An antibody Fv against a Tumebacillus single-stranded DNA-binding protein

The Fv covers a patch of the Tumebacillus single-stranded DNA-binding protein made mostly of strands and loops. The strands present aromatic and polar side chains, with acidic residues nearby, and a neighbouring loop mixes hydrophobic and basic residues. All structures here are computer models, and every effect on binding is predicted from them rather than measured.

Target sequence: MNQTKVQVEGVLLSDPFPYNSFEEGQEIYLAKFCPNEPLKVLEGSHVQELFLHLGLKLPTGLTEGQRVSVVGALTERRMVTRSGKVSRSGVFQIIVEDLQPAKTE

Starting Fv: VH: QVQLVQSGAEVKKPGASVKVSCKASGYKLEYFEIHWVRQAPGQRLEWMGDILPFLDLTGYNQKFKGRVTITRDTSASTAYMELSSLRSEDTAVYYCARGRRFAFDSWGQGTLVTVSS VL: DIVMTQSPLSLPVTPGEPASISCRSRQSLASSNGNYLFAWYLQKPGQSPQLLIYKASNRESGVPDRFSGSGSGTDFTLKISRVEAEDVGVYYCFQILEETITFGGGTKLEIK

Computed backbone of the complex, before any changes:
Amino acid sequence: MNQTKVQVEGVLLSDPFPYNSFEEGQEIYLAKFCPNEPLKVLEGSHVQELFLHLGLKLPTGLTEGQRVSVVGALTERRMVTRSGKVSRSGVFQIIVEDLQPAKTE
Amino acid sequence: QVQLVQSGAEVKKPGASVKVSCKASGYKLEYFEIHWVRQAPGQRLEWMGDILPFLDLTGYNQKFKGRVTITRDTSASTAYMELSSLRSEDTAVYYCARGRRFAFDSWGQGTLVTVSS
Amino acid sequence: DIVMTQSPLSLPVTPGEPASISCRSRQSLASSNGNYLFAWYLQKPGQSPQLLIYKASNRESGVPDRFSGSGSGTDFTLKISRVEAEDVGVYYCFQILEETITFGGGTKLEIK
Repeated sequence: MNQTKVQVEGVLLSDPFPYNSFEEGQEIYLAKFCPNEPLKVLEGSHVQELFLHLGLKLPTGLTEGQRVSVVGALTERRMVTRSGKVSRSGVFQIIVEDLQPAKTE
Repeated sequence: QVQLVQSGAEVKKPGASVKVSCKASGYKLEYFEIHWVRQAPGQRLEWMGDILPFLDLTGYNQKFKGRVTITRDTSASTAYMELSSLRSEDTAVYYCARGRRFAFDSWGQGTLVTVSS
Repeated sequence: DIVMTQSPLSLPVTPGEPASISCRSRQSLASSNGNYLFAWYLQKPGQSPQLLIYKASNRESGVPDRFSGSGSGTDFTLKISRVEAEDVGVYYCFQILEETITFGGGTKLEIK
């Protein structure tokens, strides 16, 4: 699975929330994110929204509606239901390396 | 402060359906797994299934697949479990529970469903 | 489904004395990163279950420090260092490693 470093601005579509990642065997924090422009994830494929992987601890100061600048590794990560079903389409996310507030003007 | 409040006890006949509600407060329902677990009299706890509301993804224990449906209404902060084609062995207390850190950290008070002819 | 076997089934304890409850799984409960996806619950008489220990050894907030969990692989133990009257009830172990979650059969702790 390719990982591409990206720097993008956009808006959080959710608060940070905990998620039980069976792939990592670990509780992680996610937030939904809408880039200012559709983000290229594969040749000929763009997404309007994706998850930010915020790591193992609840980040402070992040809320739904906040504008942010994100630096991280874009990757494809499939959601697995408890029954073992796997989403047919990948779920793209940015593994966040740096996240800063962005100007709303 | 996290609280799960379930609907009241039900008495049903075999072949009917029951729908139990679970209202969440003190947190945003959509961000957490909600699980359904039942306990027949004198028996161990038995997991029925779950929903991850933000993604509208469900998972079911195969023992119940085909008879159980788990749904949610995020605007009402409420999850639902419906069990169809009821049998006398479905007599149990039904619990909802919030999933966190690979465990159930908050439980509803339970809903007794009695199935009798 | 992963079979979870608890022992003993019944555990009479004198107040102030320690108690130990065992749970064994048929297969390892280690996730890919080495966490054990295993928990302990207490169901007091007439109440819903309550979480005591998550990920085998982490005490849930508000749970007295006389409760501790340990173990690895397939063998897990809950210990109560000094049993109190409020500790009576049925203790359940639980695994969440596989798609179907399973509980142990329970251990009834009672004051003798």

Numbering is sequential along each chain and follows no antibody scheme. Each mutant is made from, and compared with, the baseline, meaning the best design so far.

Heavy-chain R to H at position 101, in CDR-H3, is predicted to be neutral for binding. The backbone hydrogen bond to target N20 survives, and histidine still hydrogen-bonds to target E27. The salt bridge from heavy-chain D50 to target R82 disappears at no evident net cost. The baseline keeps arginine.

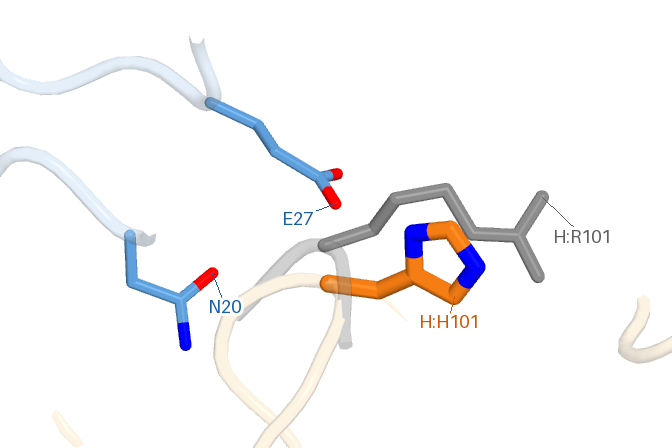
Heavy-chain R to H at position 101, with the old side chain gray, the new one orange, and target N20 and E27 blue. The close-ups each come from a single predicted structure, whose polar contacts are dashed; the discussion ignores those that don't recur across predictions.

With heavy-chain G to S at position 99, also in CDR-H3, predicted affinity holds steady. Glycine only grazes target N20, whereas serine hydrogen-bonds to it. The bond may simply repay the cost of taking a hydroxyl out of water, and glycine stays.

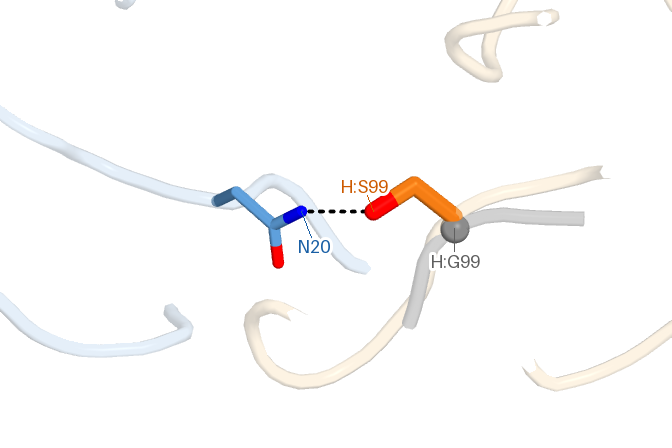
Heavy-chain G to S at position 99, beside target N20.

The mutant combining heavy-chain G to E at position 99 with light-chain N to D at position 33 is expected to bind far worse. No reliable bound arrangement emerges, so we have only the old contacts. The CDR-L1 asparagine hydrogen-bonds to target Q26 and the backbone of E24 and G25. Aspartate lacks its donor group, and both substitutions add negative charge near an acidic stretch. Either could be responsible, and neither is kept.

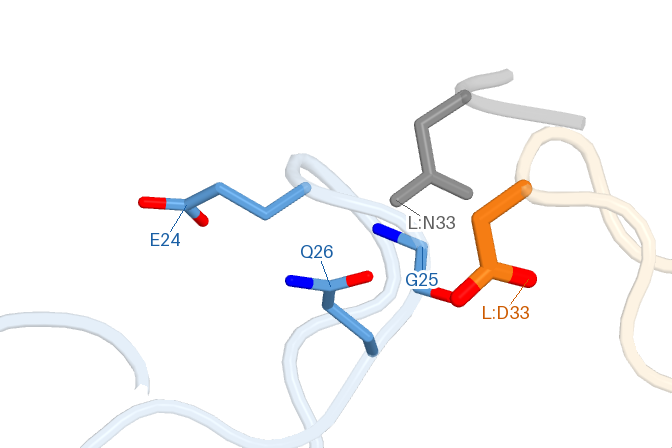
Light-chain N to D at position 33, with target E24, G25 and Q26.

After heavy-chain L to N at position 52 and R to S at position 101, modelled binding is weaker. The CDR-H2 leucine rests against target Y19, which asparagine scarcely reaches. Serine bonds to target E27 but loses the backbone bond to N20. The two losses cannot be separated, and the baseline stands.

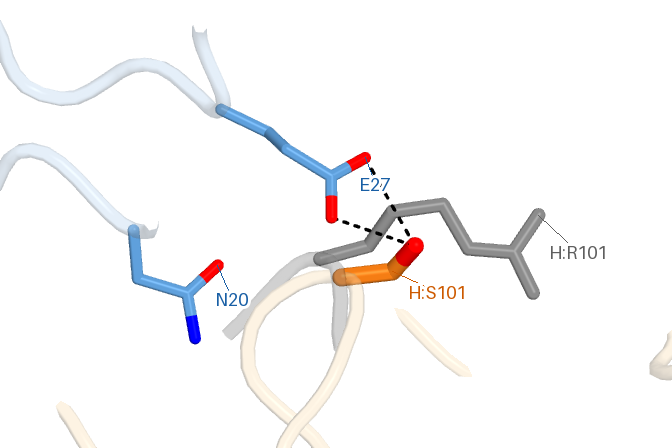
Heavy-chain R to S at position 101, with target N20 and E27.

Heavy-chain L to H at position 55 together with F to H at position 102 is computed to be strongly unfavorable. In the baseline, the leucine meets target F51 and M79, while the phenylalanine lies across target N20, F22, G25 and Q26. The mutant cannot be placed with confidence and is dropped. Histidine is plausibly too polar for one or both sites.

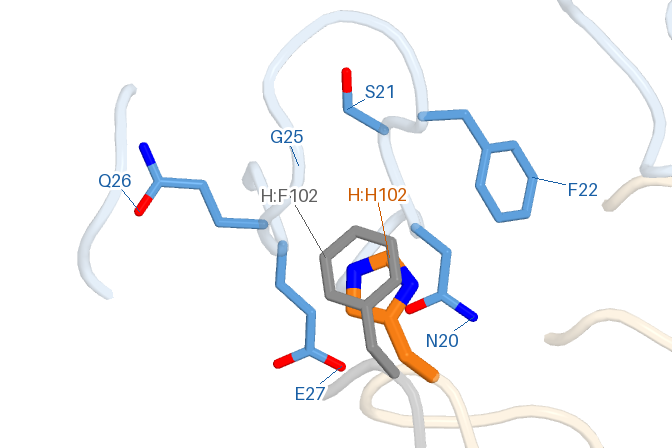
Heavy-chain F to H at position 102, among target N20, F22, G25 and Q26.

For heavy-chain R to L at position 100 with light-chain E to S at position 99, predicted affinity improves. Leucine keeps the contact with target P18 but gives up arginine's hydrogen bond to Y29 and salt bridge to E27. Light-chain K55 now pairs with that glutamate. In CDR-L3, the serine trades packing against target R82 and S83 for a backbone-to-backbone bond with S83. Some polar contacts lapse elsewhere, including the heavy-chain D50 salt bridge. Neither substitution can be credited alone, and both enter the baseline.

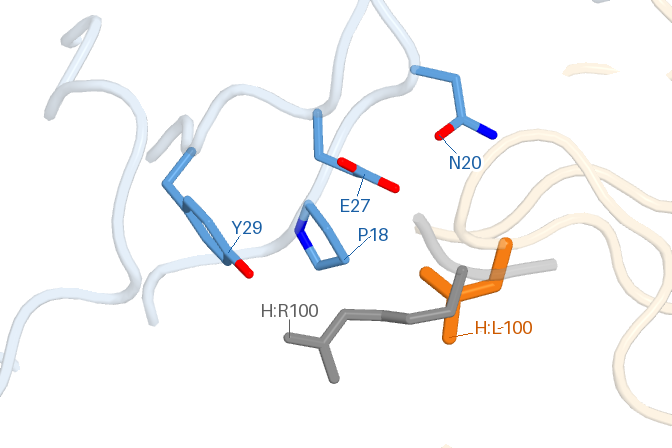
Heavy-chain R to L at position 100, with target P18, E27 and Y29.

The mutant with heavy-chain T to A at position 58 and light-chain E to Q at position 98 is expected to bind better. Alanine, like threonine, only skims the target, and glutamine touches target F22 as glutamate does. Nearby, heavy-chain L52 gains contact with target M79, V80 and T81. That repacking, or the removal of a negative charge, may explain the gain. Both substitutions carry forward.

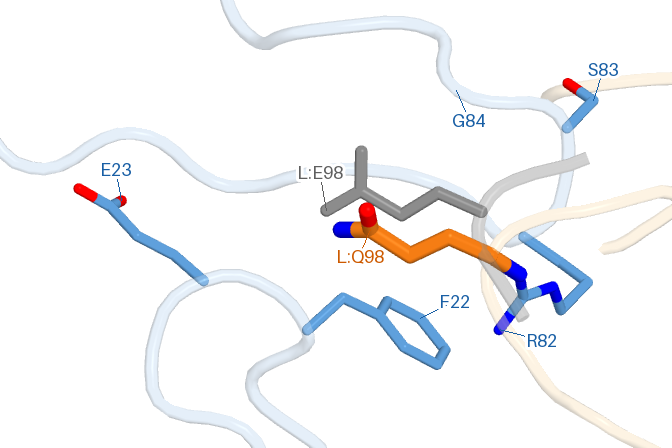
Light-chain E to Q at position 98, near target F22, E23 and R82.

Predicted binding after heavy-chain L to V at position 52 is weaker. Leucine spans target M79, V80 and T81, but valine reaches only T81, and heavy-chain Y31 also loses its hold on target D15. Valine is still hydrophobic, so length or shape seems to matter. Leucine stays.

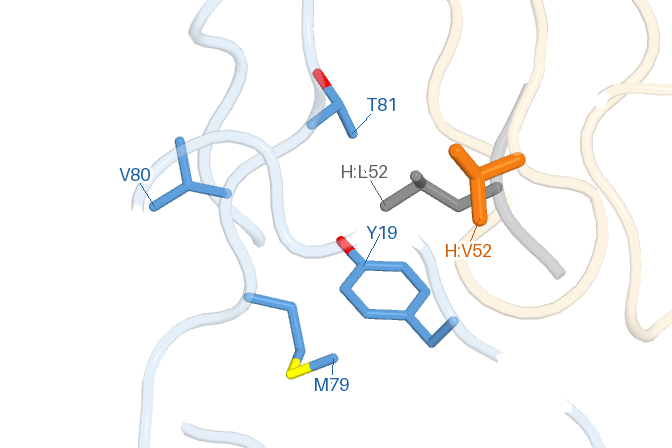
Heavy-chain L to V at position 52, with target Y19, M79, V80 and T81.

In CDR-H1, heavy-chain Y to F at position 31 with F to Y at position 32 is predicted to be unfavorable. Position 31 keeps its packing with target D15 and F17 but loses S14 and the hydrogen bond to the D15 backbone. Either ring at position 32 meets target P18. The missing hydroxyl is a reasonable suspect, though this pair does not isolate it, and the baseline is unchanged.

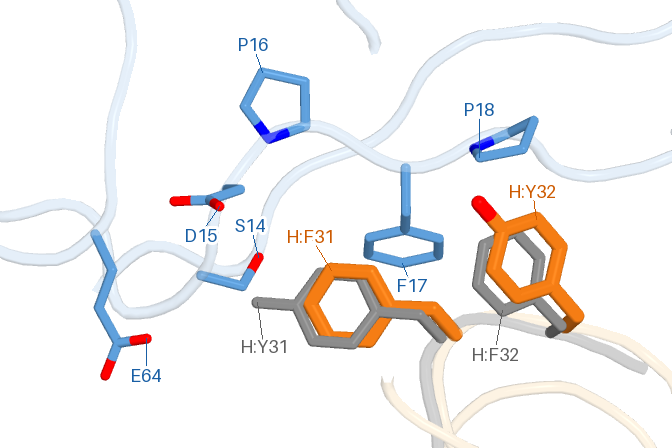
Heavy-chain Y to F at position 31 and F to Y at position 32, along target S14 to P18.

With heavy-chain Y to I at position 31 and E to T at position 33, computed affinity declines sharply. Isoleucine retains only target F17, letting go of S14 and D15. Threonine makes no lasting contact where glutamate hydrogen-bonds to target N20. CDR-H1 appears to loosen at both places, and the pair is discarded.

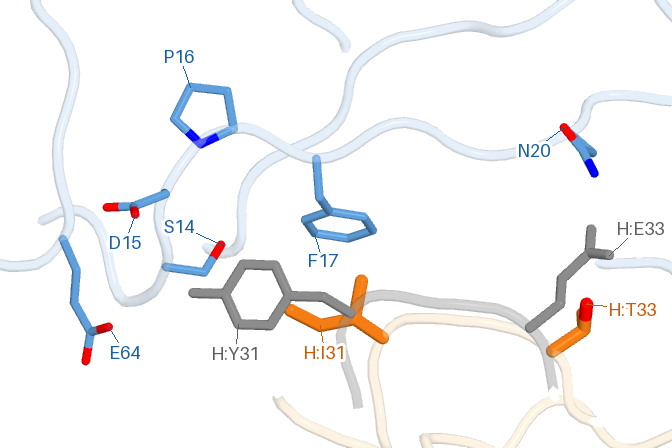
Heavy-chain Y to I at position 31 and E to T at position 33, with target S14, D15, F17 and N20.

The mutant with light-chain S to Q at position 31, in CDR-L1, is expected to bind better. Glutamine stays against target G25 but loses serine's hydrogen bond to its backbone, so the local contacts do not explain the gain. It may be indirect: light-chain N33 now bonds to the target E24 backbone, heavy-chain L55 meets target F51, and heavy-chain D50 regains its salt bridge with target R82. This becomes the baseline.

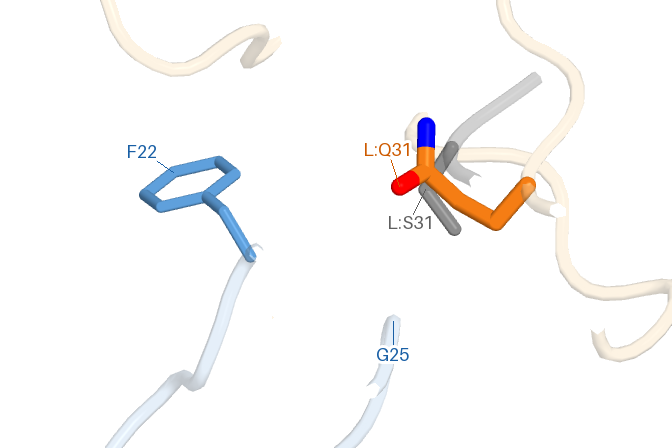
Light-chain S to Q at position 31, beside target F22 and G25.

After heavy-chain R to Y at position 101, modelled binding is weaker. Tyrosine keeps the backbone bond to target N20 and the contact with E27, and also reaches G25, Q26 and R82. Elsewhere, heavy-chain D50 loses its salt bridge, and heavy-chain F54 and L57 part from target F51 and V86. The ring may win its contacts at the expense of CDR-H2, and it is not kept.

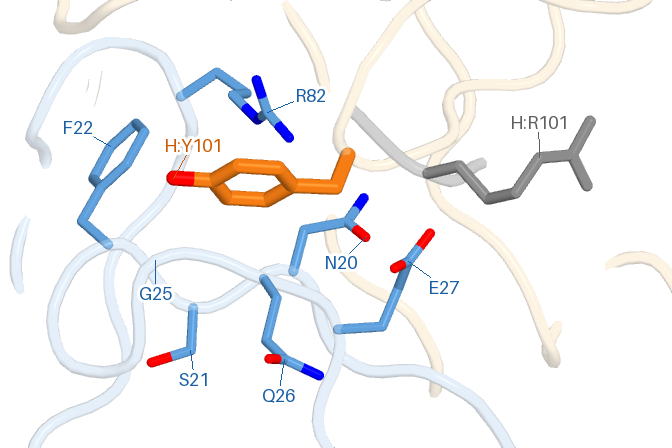
Heavy-chain R to Y at position 101, among target N20, G25, Q26, E27 and R82.

Heavy-chain P to A at position 53 with R to S at position 101 is computed to be strongly unfavorable. Alanine abandons proline's contacts with target F17 and Y19. Serine again bonds to target E27 without the backbone bond to N20, and heavy-chain F102 slips off target F22. Serine is never tried alone here, so its share is uncertain. The baseline stands.

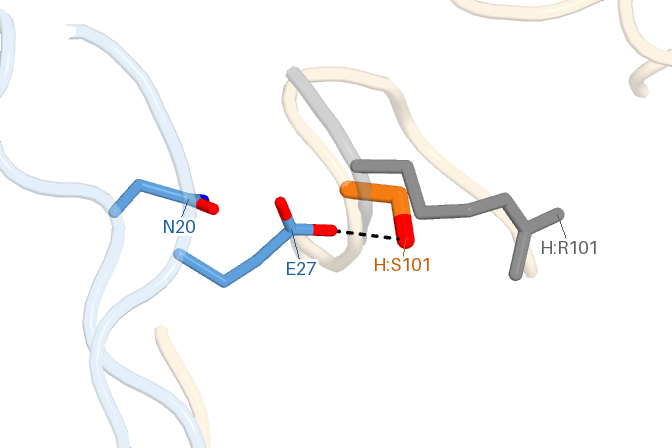
Heavy-chain R to S at position 101, next to target N20 and E27.

For heavy-chain L to N at position 55, predicted affinity declines. Leucine sits against target F51 and M79, whereas asparagine just brushes M79 and S87. The two are similar in size, which suggests that this patch prefers a nonpolar partner, as the earlier histidine mutant also allows. Leucine is retained.

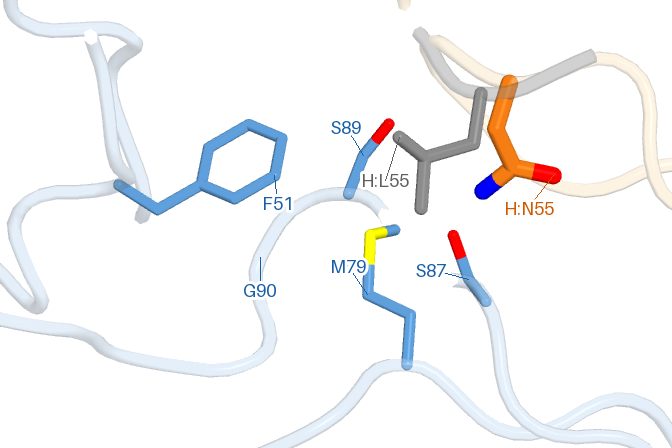
Heavy-chain L to N at position 55, with target F51, M79 and S87.

The mutant with only heavy-chain Y to F at position 31 is expected to bind far worse. The ring still covers target S14, D15 and F17, but the bond to the D15 backbone is gone, and heavy-chain L52 and L57 lose contacts with the target loop. Only the hydroxyl has been removed, and every replacement at this position loses the same bond, so it probably helps seat the heavy chain. Tyrosine stays.

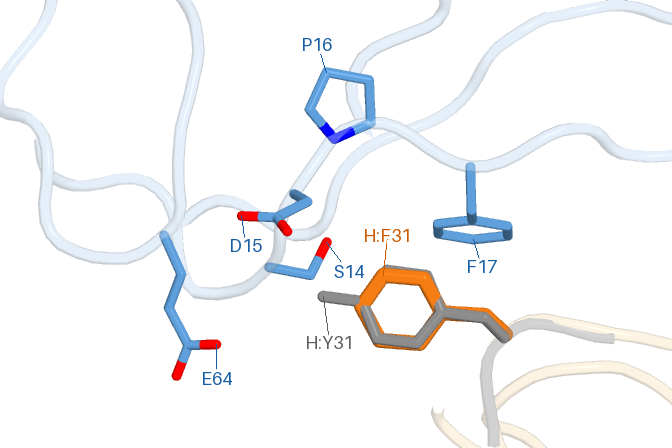
Heavy-chain Y to F at position 31, with target S14, D15 and F17.

The best design therefore carries heavy-chain T to A at position 58 and R to L at position 100, plus light-chain S to Q at position 31, E to Q at position 98 and E to S at position 99. It is predicted to bind far better than the starting Fv, and its interface is modelled with confidence.

Final Fv: VH: QVQLVQSGAEVKKPGASVKVSCKASGYKLEYFEIHWVRQAPGQRLEWMGDILPFLDLAGYNQKFKGRVTITRDTSASTAYMELSSLRSEDTAVYYCARGLRFAFDSWGQGTLVTVSS VL: DIVMTQSPLSLPVTPGEPASISCRSRQSLAQSNGNYLFAWYLQKPGQSPQLLIYKASNRESGVPDRFSGSGSGTDFTLKISRVEAEDVGVYYCFQILQSTITFGGGTKLEIK

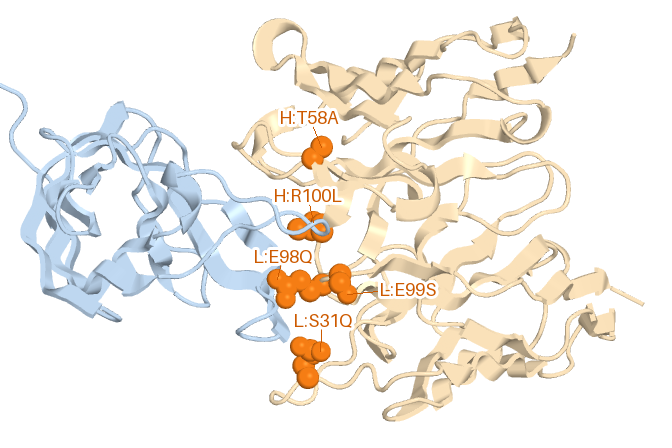
The final complex, with the target pale blue, the Fv pale orange and the side chains that differ from the start as orange spheres.

Against this target, the predictions favor a heavy chain with tyrosine at position 31, bonded to the target D15 backbone, and a hydrophobic CDR-H2. There, L52 covers target V80 and T81, P53 covers target F17 and Y19, and F54 and L55 meet target F51. Target N20 is held by heavy-chain E33 and the backbone of positions 101 and 102, with arginine or histidine suiting 101 and phenylalanine at 102 lying against target F22. Target R82 is surrounded by heavy-chain W47 and D50 and by CDR-L3, although its salt bridge does not track the outcomes.

The predictions also favor glutamine at light-chain position 31 and, as parts of paired substitutions, leucine at heavy-chain 100, alanine at heavy-chain 58 and uncharged polar residues at light-chain 98 and 99. In the heavy chain they disfavor losing the hydroxyl at 31, shortening 52, making 55 polar or putting tyrosine at 101. On the evidence of one pair, they also argue against adding acids near the target stretch from N20 to E27.